# Fitting an antibody to a SPOR domain-containing protein

This site poses a mixed chemical problem: hydrophobic side chains on a helix and neighbouring strands lie among arginines and other polar groups. A binder must cover the former while offering partners to the latter. The target is a SPOR domain-containing protein from Roseobacteraceae, possibly just one domain of it, and the binder is an antibody Fv.

Target sequence: MTPQKRIPLSLLGAATGLILASLATGAQAACYVEFKAKKDNPLQLFHEVVRIEGPCTQANARAQLQQRLARQGITLLKVMSVRDE

Starting design: VH: QVQLVQSGGEVKKPGASVKVSCKASGYTSNDLSISWVRQAPGQGLEWMGWIWSLFSLTKYAQKVQGRVSMTIDTHTSTANMELRSLRSDDTAVYYCAKNGFSFSSPDDDSAMDVWGQGTTVTVSS VL: DVVMTQSPLSLPVTLGQPASISCRSSQSLVDSNGNTYLSWFQQRPGQSPRRLIYKVSNRDSGVPDRFSGSGSGTDFTLKISRVEAEDVGVYYCMQDLKTPYTFGGGTKVEIK

Here is the predicted structure of the unmutated complex.
Amino acid sequence: MTPQKRIPLSLLGAATGLILASLATGAQAACYVEFKAKKDNPLQLFHEVVRIEGPCTQANARAQLQQRLARQGITLLKVMSVRDE
Amino acid sequence: QVQLVQSGGEVKKPGASVKVSCKASGYTSNDLSISWVRQAPGQGLEWMGWIWSLFSLTKYAQKVQGRVSMTIDTHTSTANMELRSLRSDDTAVYYCAKNGFSFSSPDDDSAMDVWGQGTTVTVSS
Amino acid sequence: DVVMTQSPLSLPVTLGQPASISCRSSQSLVDSNGNTYLSWFQQRPGQSPRRLIYKVSNRDSGVPDRFSGSGSGTDFTLKISRVEAEDVGVYYCMQDLKTPYTFGGGTKVEIK
């Protein structure tokens, strides 16, 4: 279970309403993937950063990007970095 | 949950242009892809094209190629479809629908998983 | 373009009875990885379309289990095991293997 966490760093004081806190909010770490890709006919080259869902790993990033991009004829060339922020 | 809310209905004369907007909310990626689909009165569904914001890529159905433009403003998460040189047979309800192959849909690579409420465009002389 | 052909065009059904809708594509909907890109949509009277099923047989979240999809290659079927009053509407198959994405002509389900 991955509740979202909120990150405005405020002093505590809202602890008495704990029953519902798990429902409303929560910031979770963002996973940003920098990658290179191409599309042919005509040739286009891409160098992009995208936020993805799920585990923030090289393996998940490569698998998710490769599958999604291939659906539209885009070839993943390289995952440059994966940052869990 | 992702939601798509479209702009209100419009009445246009032949030869004019129309712009239909579609605001997306409830997703966490910096990427979005939107299909546009129309439905003439009493008729079936006709795909017009899609836009994929991450790559600034569009695909248009040949029937509307040259008359349609699709954009996404990533700051407002708002897609726009403009159809130019309107004819009476462009009278239809216009839908936006989110494509699952963008990174706004982690587990789904199929098109048109969430739909807007539709925007009626009437072209009459 | 991939042509999608549905049958029947009109399907009057009795409440509580099963309904079956056929969809045929002019080309295989299978990609090089073995995925089949066939979806089913429901449009209730006066409403937007709603996706029910994607990739032949996967129900979307919130879709009742009385809806099931099956088929392969070019022949596909949507079944409603026990029709309820809320199932009235027009049903469309659609292929998204390749652009332009194309819909079947629709099947109107109504209670007789």
């Amino acid at each position: 279970m991955t509740p979202q966490k909120r990150i405005p760093l405020s002093l505590l004081g809202a602890a008495t309403g704990l029953i519902l806190a798990s429902l409303a909010t929560g910031a979770q770490a963002a996973c940003y993937v920098e990658f290179k890709a191409k599309k042919d006919n005509p040739l286009q080259l891409f160098h992009e950063v995208v936020r993805i869902e799920g585990p923030c790993t090289q393996a998940n990033a490569r698998a998710q990007l490769q599958q999604r991009l291939a659906r539209q004829g885009i070839t993943l060339l390289k995952v440059m970095s994966v940052r869990d922020e | 949950q992702v939601q798509l809310v479209q702009s209100g209905g419009e009445v246009k004369k032949p030869g004019a242009s129309v712009k239909v907007s579609c605001k997306a909310s409830g997703y966490t990626s910096n990427d979005l892809s939107i299909s546009w689909v129309r439905q003439a009165p009493g008729q079936g569904l006709e795909w017009m094209g899609w836009i994929w914001s991450l790559f600034s890529l569009t695909k248009y159905a040949q029937k509307v190629q040259g008359r349609v433009s699709m954009t996404i403003d990533t700051h407002t998460s708002t897609a726009n479809m403009e159809l130019r040189s309107l004819r009476s047979d462009d009278t239809a309800v216009y839908y936006c629908a989110k494509n699952g192959f963008s990174f706004s849909s982690p587990d789904d690579d199929s098109a048109m998983d969430v739909w807007g409420q539709g925007t009626t465009v009437t072209v009459s002389s | 373009d991939v042509v999608m052909t549905q049958s029947p065009l009109s399907l009057p059904v009795t409440l509580g009875q099963p309904a079956s809708i056929s969809c045929r594509s002019s080309q295989s909907l299978v990609d090089s990885n073995g995925n089949t890109y066939l979806s089913w949509f429901q449009q209730r009277p006066g409403q937007s379309p709603r996706r029910l099923i994607y990739k032949v047989s996967n129900r979307d979240s919130g879709v009742p289990d009385r809806f099931s999809g099956s088929g392969s290659g070019t022949d596909f079927t949507l079944k409603i095991s026990r029709v309820e009053a809320e199932d009235v509407g027009v049903y469309y198959c659609m292929q998204d293997l390749k652009t332009p994405y194309t819909f079947g002509g629709g099947t109107k389900v109504e209670i007789k």

All structures and binding changes here are computational predictions, not observations. Numbering runs sequentially along each chain. Binder residues are marked heavy or light, and each variant is built on and compared with the incumbent, the best design so far.

## CDR-H3 and the surrounding loops

Problem: How does a variant with heavy S105W and D107E (CDR-H3) and light Y37E (CDR-L1) fare?

Solution: It ranks far worse. Light Glu37 adds a salt bridge to target Arg71, and heavy Trp105 keeps the backbone hydrogen bond to target Arg68. However, heavy Pro106 loses its bond to that arginine, and heavy Trp50 and light Tyr101 both leave target Gln72. The new charge pair apparently cannot offset these losses.

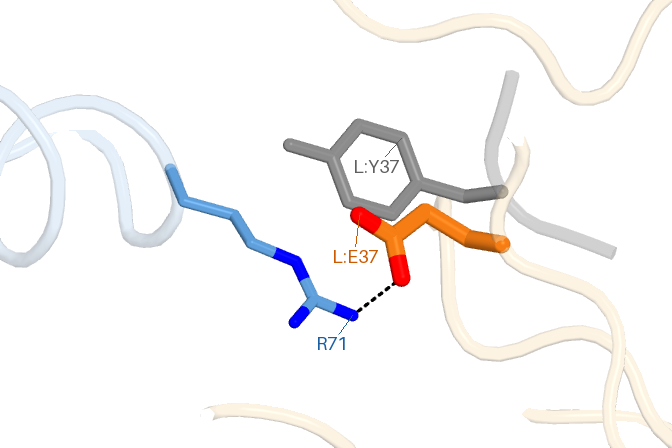
Light Y37E beside target Arg71, with the old side chain gray, the new one orange and target residues blue. Here and below, any dashes link polar atoms that lie close in one sampled model; the description keeps to bonds found in a majority of the models.

Problem: What follows from heavy G100S, F101Y and S105N, all in CDR-H3?

Solution: The predicted effect is negative. Heavy Phe101 rests against target Gln72, whereas its tyrosine replacement lies against target Arg68. Heavy Asn105 lacks serine's backbone bond to that arginine, suggesting a shifted loop.

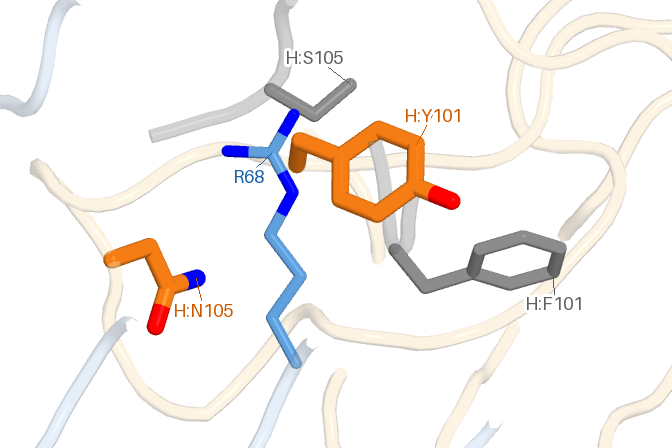
Heavy F101Y and S105N near target Arg68, with the old binder laid onto the new pose.

Problem: Do heavy N30F (CDR-H1), light Y37E and light K55Q (CDR-L2) help or hurt?

Solution: They are expected to hurt badly, and no reliable pose emerges. In the incumbent, heavy Asn30 hydrogen-bonds to the strand backbone at target Val49 and Arg51. A phenylalanine side chain cannot, though any of the substitutions could be responsible.

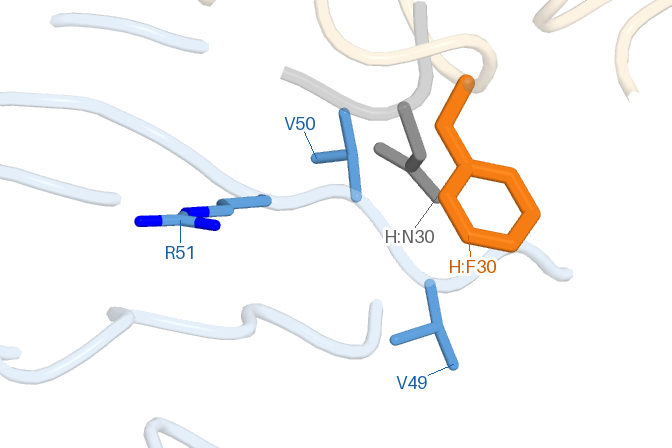
Heavy N30F near target Val49, Val50 and Arg51, with the variant laid onto the earlier pose.

## CDR-H2 and the light-chain tyrosines

Problem: Where do heavy L57Q (CDR-H2), heavy G100S and light Y101F (CDR-L3) leave the design?

Solution: It comes out far behind in the prediction. Polar heavy Gln57 gives up leucine's packing on target Phe46, and light Phe101 has no hydroxyl to bond with target Gln72. Heavy Ser100 gains a backbone bond to target Arg68, seemingly too little compensation.

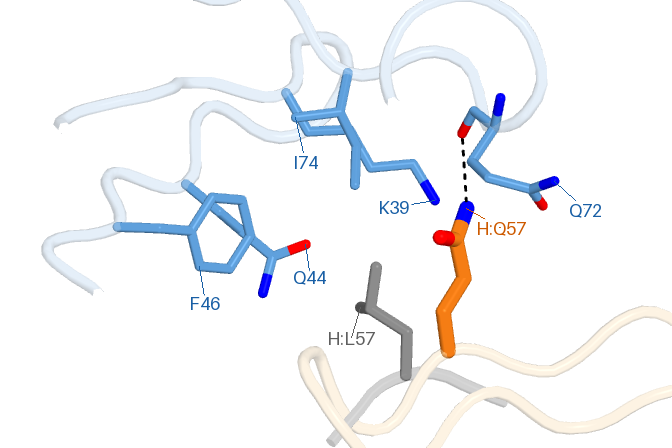
Heavy L57Q among target Lys39, Gln44, Phe46, Gln72 and Ile74.

Problem: What does light Y101M do alone?

Solution: The variant ranks worse. Tyrosine hydrogen-bonds to target Gln72, while methionine finds no lasting contact. This isolated substitution suggests that the hydroxyl, held out on a rigid ring, is useful.

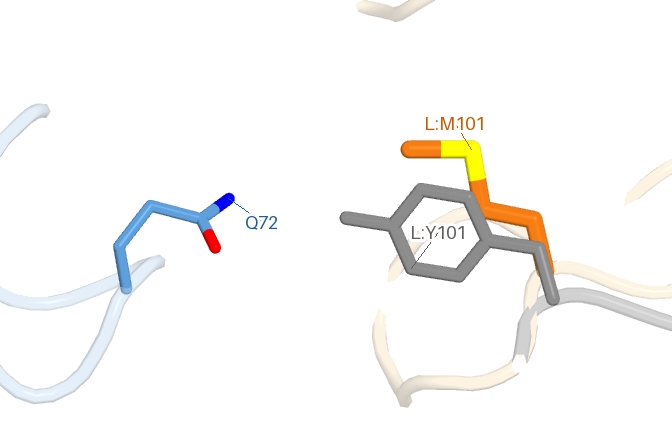
Light Y101M beside target Gln72.

Problem: How do heavy F55E (CDR-H2), light Y37I and light Y101S perform together?

Solution: The predicted effect is strongly negative, and the binder's placement is uncertain. The original heavy Phe55 nestles among target Phe35, Phe46, Glu48, Leu69 and Ile74. Glutamate would bring charge to a largely oily patch beside another acid. The light-chain tyrosines contacting target Arg71 and Gln72 also disappear, so the cause cannot be isolated.

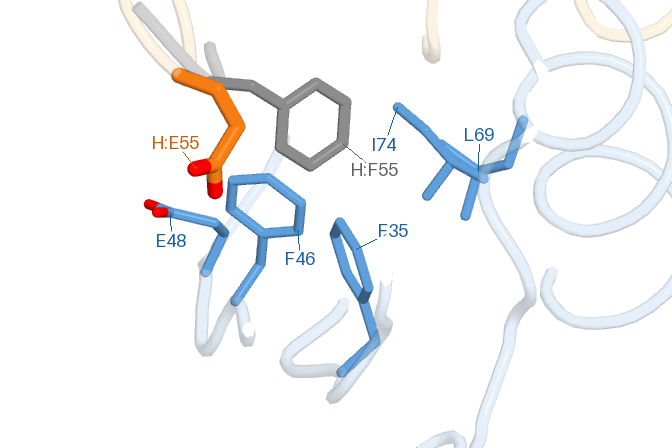
Heavy F55E near target Phe35, Phe46, Glu48, Leu69 and Ile74, with the variant laid onto the earlier pose.

Problem: What does heavy F55L do alone?

Solution: It ranks better and becomes the incumbent. Leucine retains target Phe35, Phe46 and Ile74 but releases Glu48 and Leu69. An unfavorable approach between heavy Lys59 and target Lys39 also disappears. Easier fit or reduced repulsion may explain the gain.

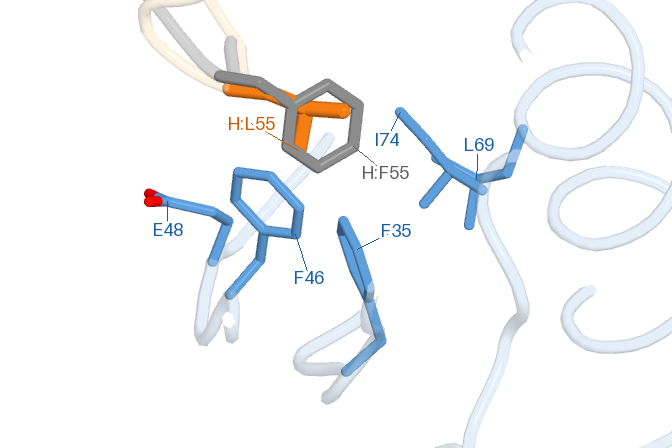
Heavy F55L among target Phe35, Phe46, Glu48, Leu69 and Ile74.

Problem: What comes of heavy L55M, heavy F103M (CDR-H3) and light Y101W?

Solution: The variant ranks far worse. Heavy Met55 keeps leucine's partners and adds target Leu69. But where heavy Phe103 presses on target Val50, Ile52, Gln64, Leu65 and Arg68, flexible methionine only skims the surface. Light Trp101 also loses the bond to target Gln72. Both losses plausibly contribute.

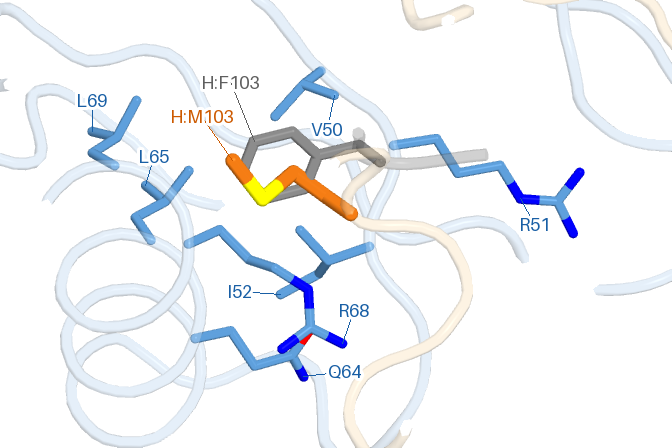
Heavy F103M near target Val50, Ile52, Leu65 and Arg68, with the old binder laid onto the new pose.

Problem: How do heavy W50S and L55M (CDR-H2) fare with heavy S102W (CDR-H3)?

Solution: They come out far behind in the prediction, without a trustworthy pose. Serine removes the broad ring that covers target Gln72. Tryptophan at heavy 102 may crowd a loop whose backbone bonds to target Arg68, but that remains conjecture.

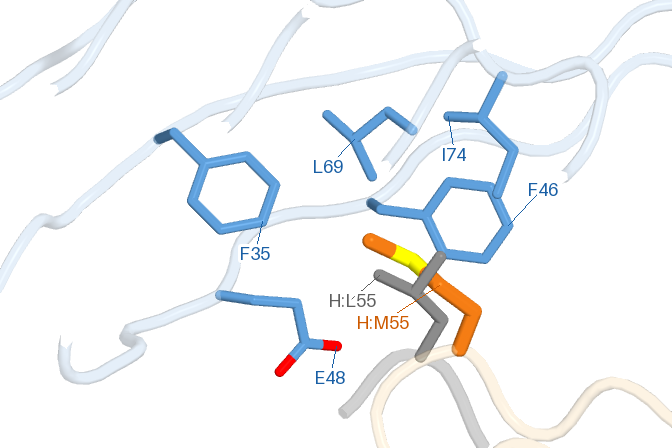
Heavy L55M with target Phe35, Phe46, Glu48, Leu69 and Ile74.

## CDR-H3 between helix and strand

Problem: What is the effect of heavy F101L, S102T and P106N, all in CDR-H3?

Solution: They are expected to hurt. Heavy Leu101 trades packing on target Gln72 for a backbone bond to target Arg68, while heavy positions 100, 102, 105 and 106 lose theirs. Removing proline's constraint or adding threonine's branch may reshape the loop.

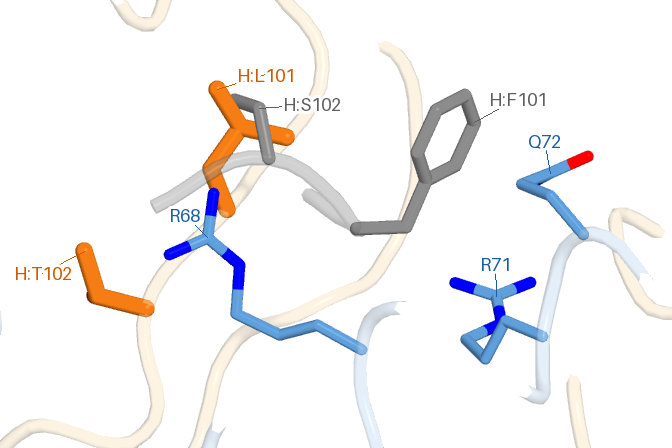
Heavy F101L and S102T near target Arg68, Arg71 and Gln72.

Problem: How does the design respond to heavy T28R (CDR-H1) with heavy F103I and D107G (CDR-H3)?

Solution: It comes out ahead in the prediction, and all three substitutions enter the incumbent. Heavy Ile103 keeps target Val50, Leu65 and Arg68, exchanging Ile52 and Gln64 for Leu69. Heavy Gly107 forms a backbone bond to target Arg68 as heavy Pro106 loses one. Heavy Arg28 drops threonine's backbone bond to target Arg51, but heavy Ser104 now bonds to that residue's backbone.

Heavy Trp52 also gains packing on target Ile74, and heavy Phe101 on target Arg71. A compact hydrophobe and a flexible glycine may seat the loop better, although no substitution can take individual credit.

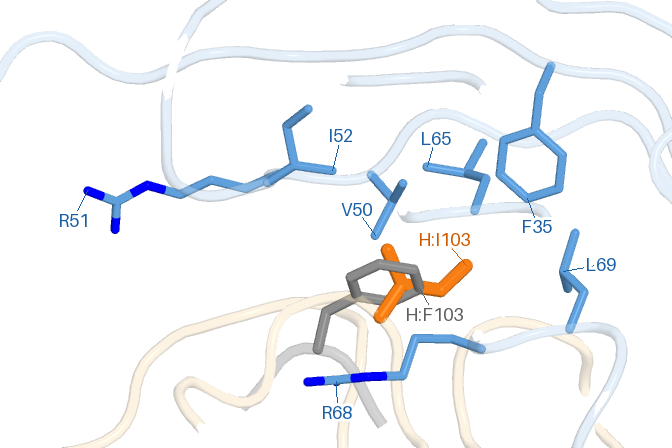
Heavy F103I among target residues including Val50, Leu65, Arg68 and Leu69.

Problem: What happens with heavy D31V (CDR-H1), heavy F101V and light D96N (CDR-L3)?

Solution: The variant ranks far worse and has no dependable pose. Neutral light Asn96 cannot keep aspartate's salt bridge to target Arg71. Heavy Val101 offers less surface than the ring covering target Arg71 and Gln72, and the replaced heavy Asp31 contacts target Val50. Their separate effects are unknown.

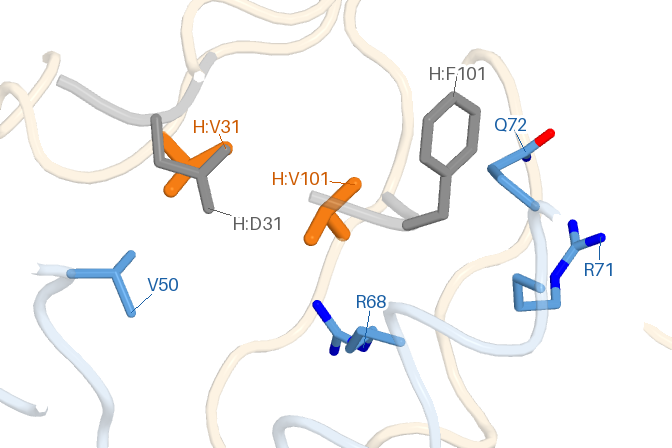
Heavy F101V and D31V near target Val50, Arg68, Arg71 and Gln72, with the variant laid onto the earlier pose.

## The strand face

Problem: How does heavy S104I, in CDR-H3, fare alone?

Solution: The predicted effect is negative. Isoleucine cannot reproduce serine's hydrogen bond to the backbone of target Arg51. Heavy Leu55 gains some packing, but heavy Trp52, Phe101 and Ile103 each lose some, suggesting that the serine helps position the binder.

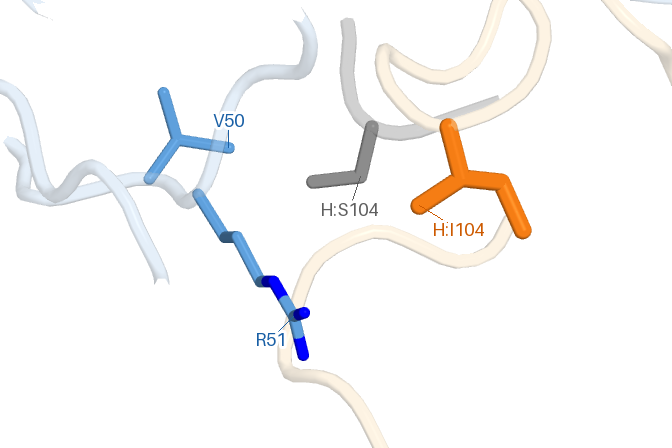
Heavy S104I near target Val50 and Arg51.

Problem: And heavy S104Y?

Solution: It ranks far worse. The bond to target Arg51 again vanishes, heavy Ile103 leaves target Arg68, and heavy Trp52 leaves target Ile74. Tyrosine has a hydroxyl but probably holds it too far out, so small size appears to matter alongside polarity.

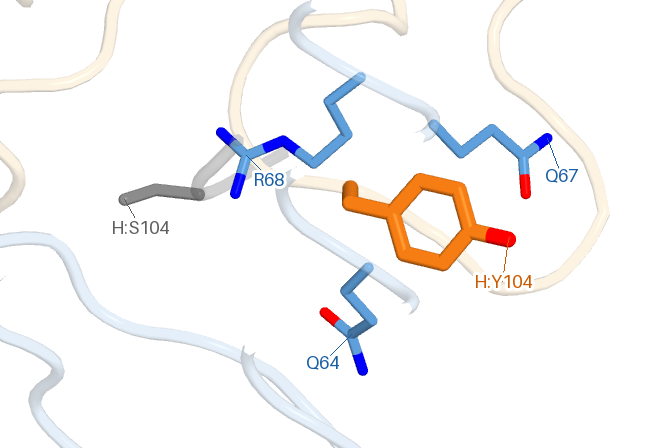
Heavy S104Y near target Gln64, Gln67 and Arg68, with the old binder laid onto the new pose.

Problem: What results from heavy R28T, heavy L55V and light Y37L?

Solution: The variant comes out behind in the prediction. Heavy 28 has no lasting contact either way. Heavy Val55 keeps target Phe46 and adds Ile74, but heavy Leu57 loses target Phe46 and heavy Lys59 again nears target Lys39. Light Leu37 merely grazes target Arg71, which tyrosine's flat ring covers.

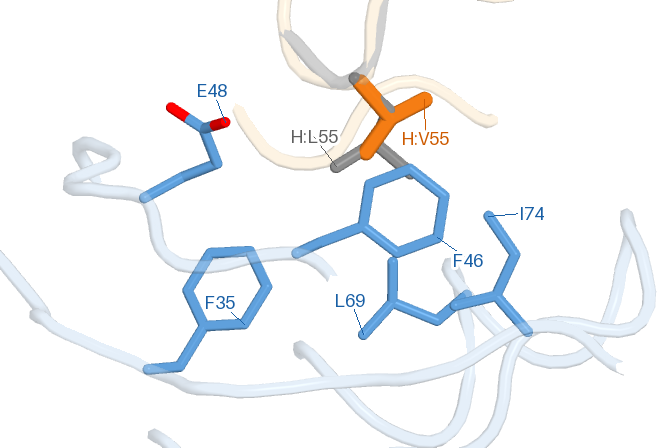
Heavy L55V with target Phe35, Phe46, Glu48, Leu69 and Ile74.

## What this target asks of a binder

The best design carries heavy T28R, F55L, F103I and D107G. It ranks far better than the start, with a confidently predicted interface.

Final design: VH: QVQLVQSGGEVKKPGASVKVSCKASGYRSNDLSISWVRQAPGQGLEWMGWIWSLLSLTKYAQKVQGRVSMTIDTHTSTANMELRSLRSDDTAVYYCAKNGFSISSPGDDSAMDVWGQGTTVTVSS VL: DVVMTQSPLSLPVTLGQPASISCRSSQSLVDSNGNTYLSWFQQRPGQSPRRLIYKVSNRDSGVPDRFSGSGSGTDFTLKISRVEAEDVGVYYCMQDLKTPYTFGGGTKVEIK

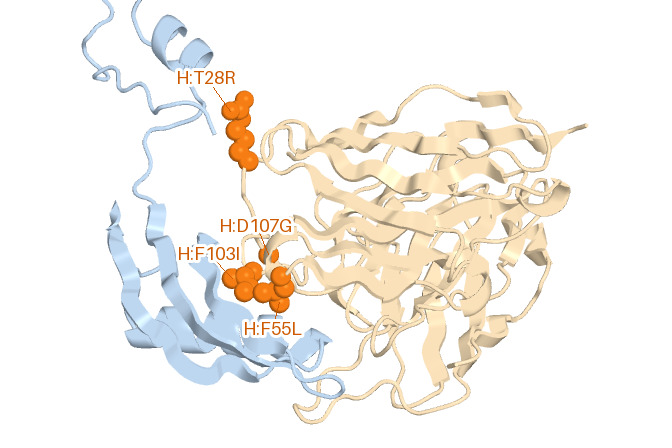
The final complex, with the target pale blue, the binder pale orange and side chains that differ from the start as orange spheres.

The predictions favor hydrophobic cover for the target's strands and adjoining helix. Heavy Leu54, Leu55 and Leu57 cover the patch around target Phe35 and Phe46, with leucine preferred to phenylalanine at heavy 55. Heavy Trp52 meets target Leu69 and Ile74, and heavy Ile103 sits between target Val50 and Leu65.

They also favor specific polar partners. Target Arg68 takes backbone bonds from CDR-H3. Target Arg71 pairs with heavy Asp109 and light Asp96, flanked by the rings of heavy Phe101 and light Tyr37. Target Gln72 takes heavy Trp50's packing and light Tyr101's hydroxyl. Small, polar heavy Asn30 and Ser104 bond to the strand backbone.

The clearest things to avoid are bulk at heavy 104 and loss of light Tyr101's hydrogen bond. Combined substitutions also caution, less conclusively, against charge at heavy 55, removing the partners of target Arg71, and disturbing the loop's hold on target Arg68.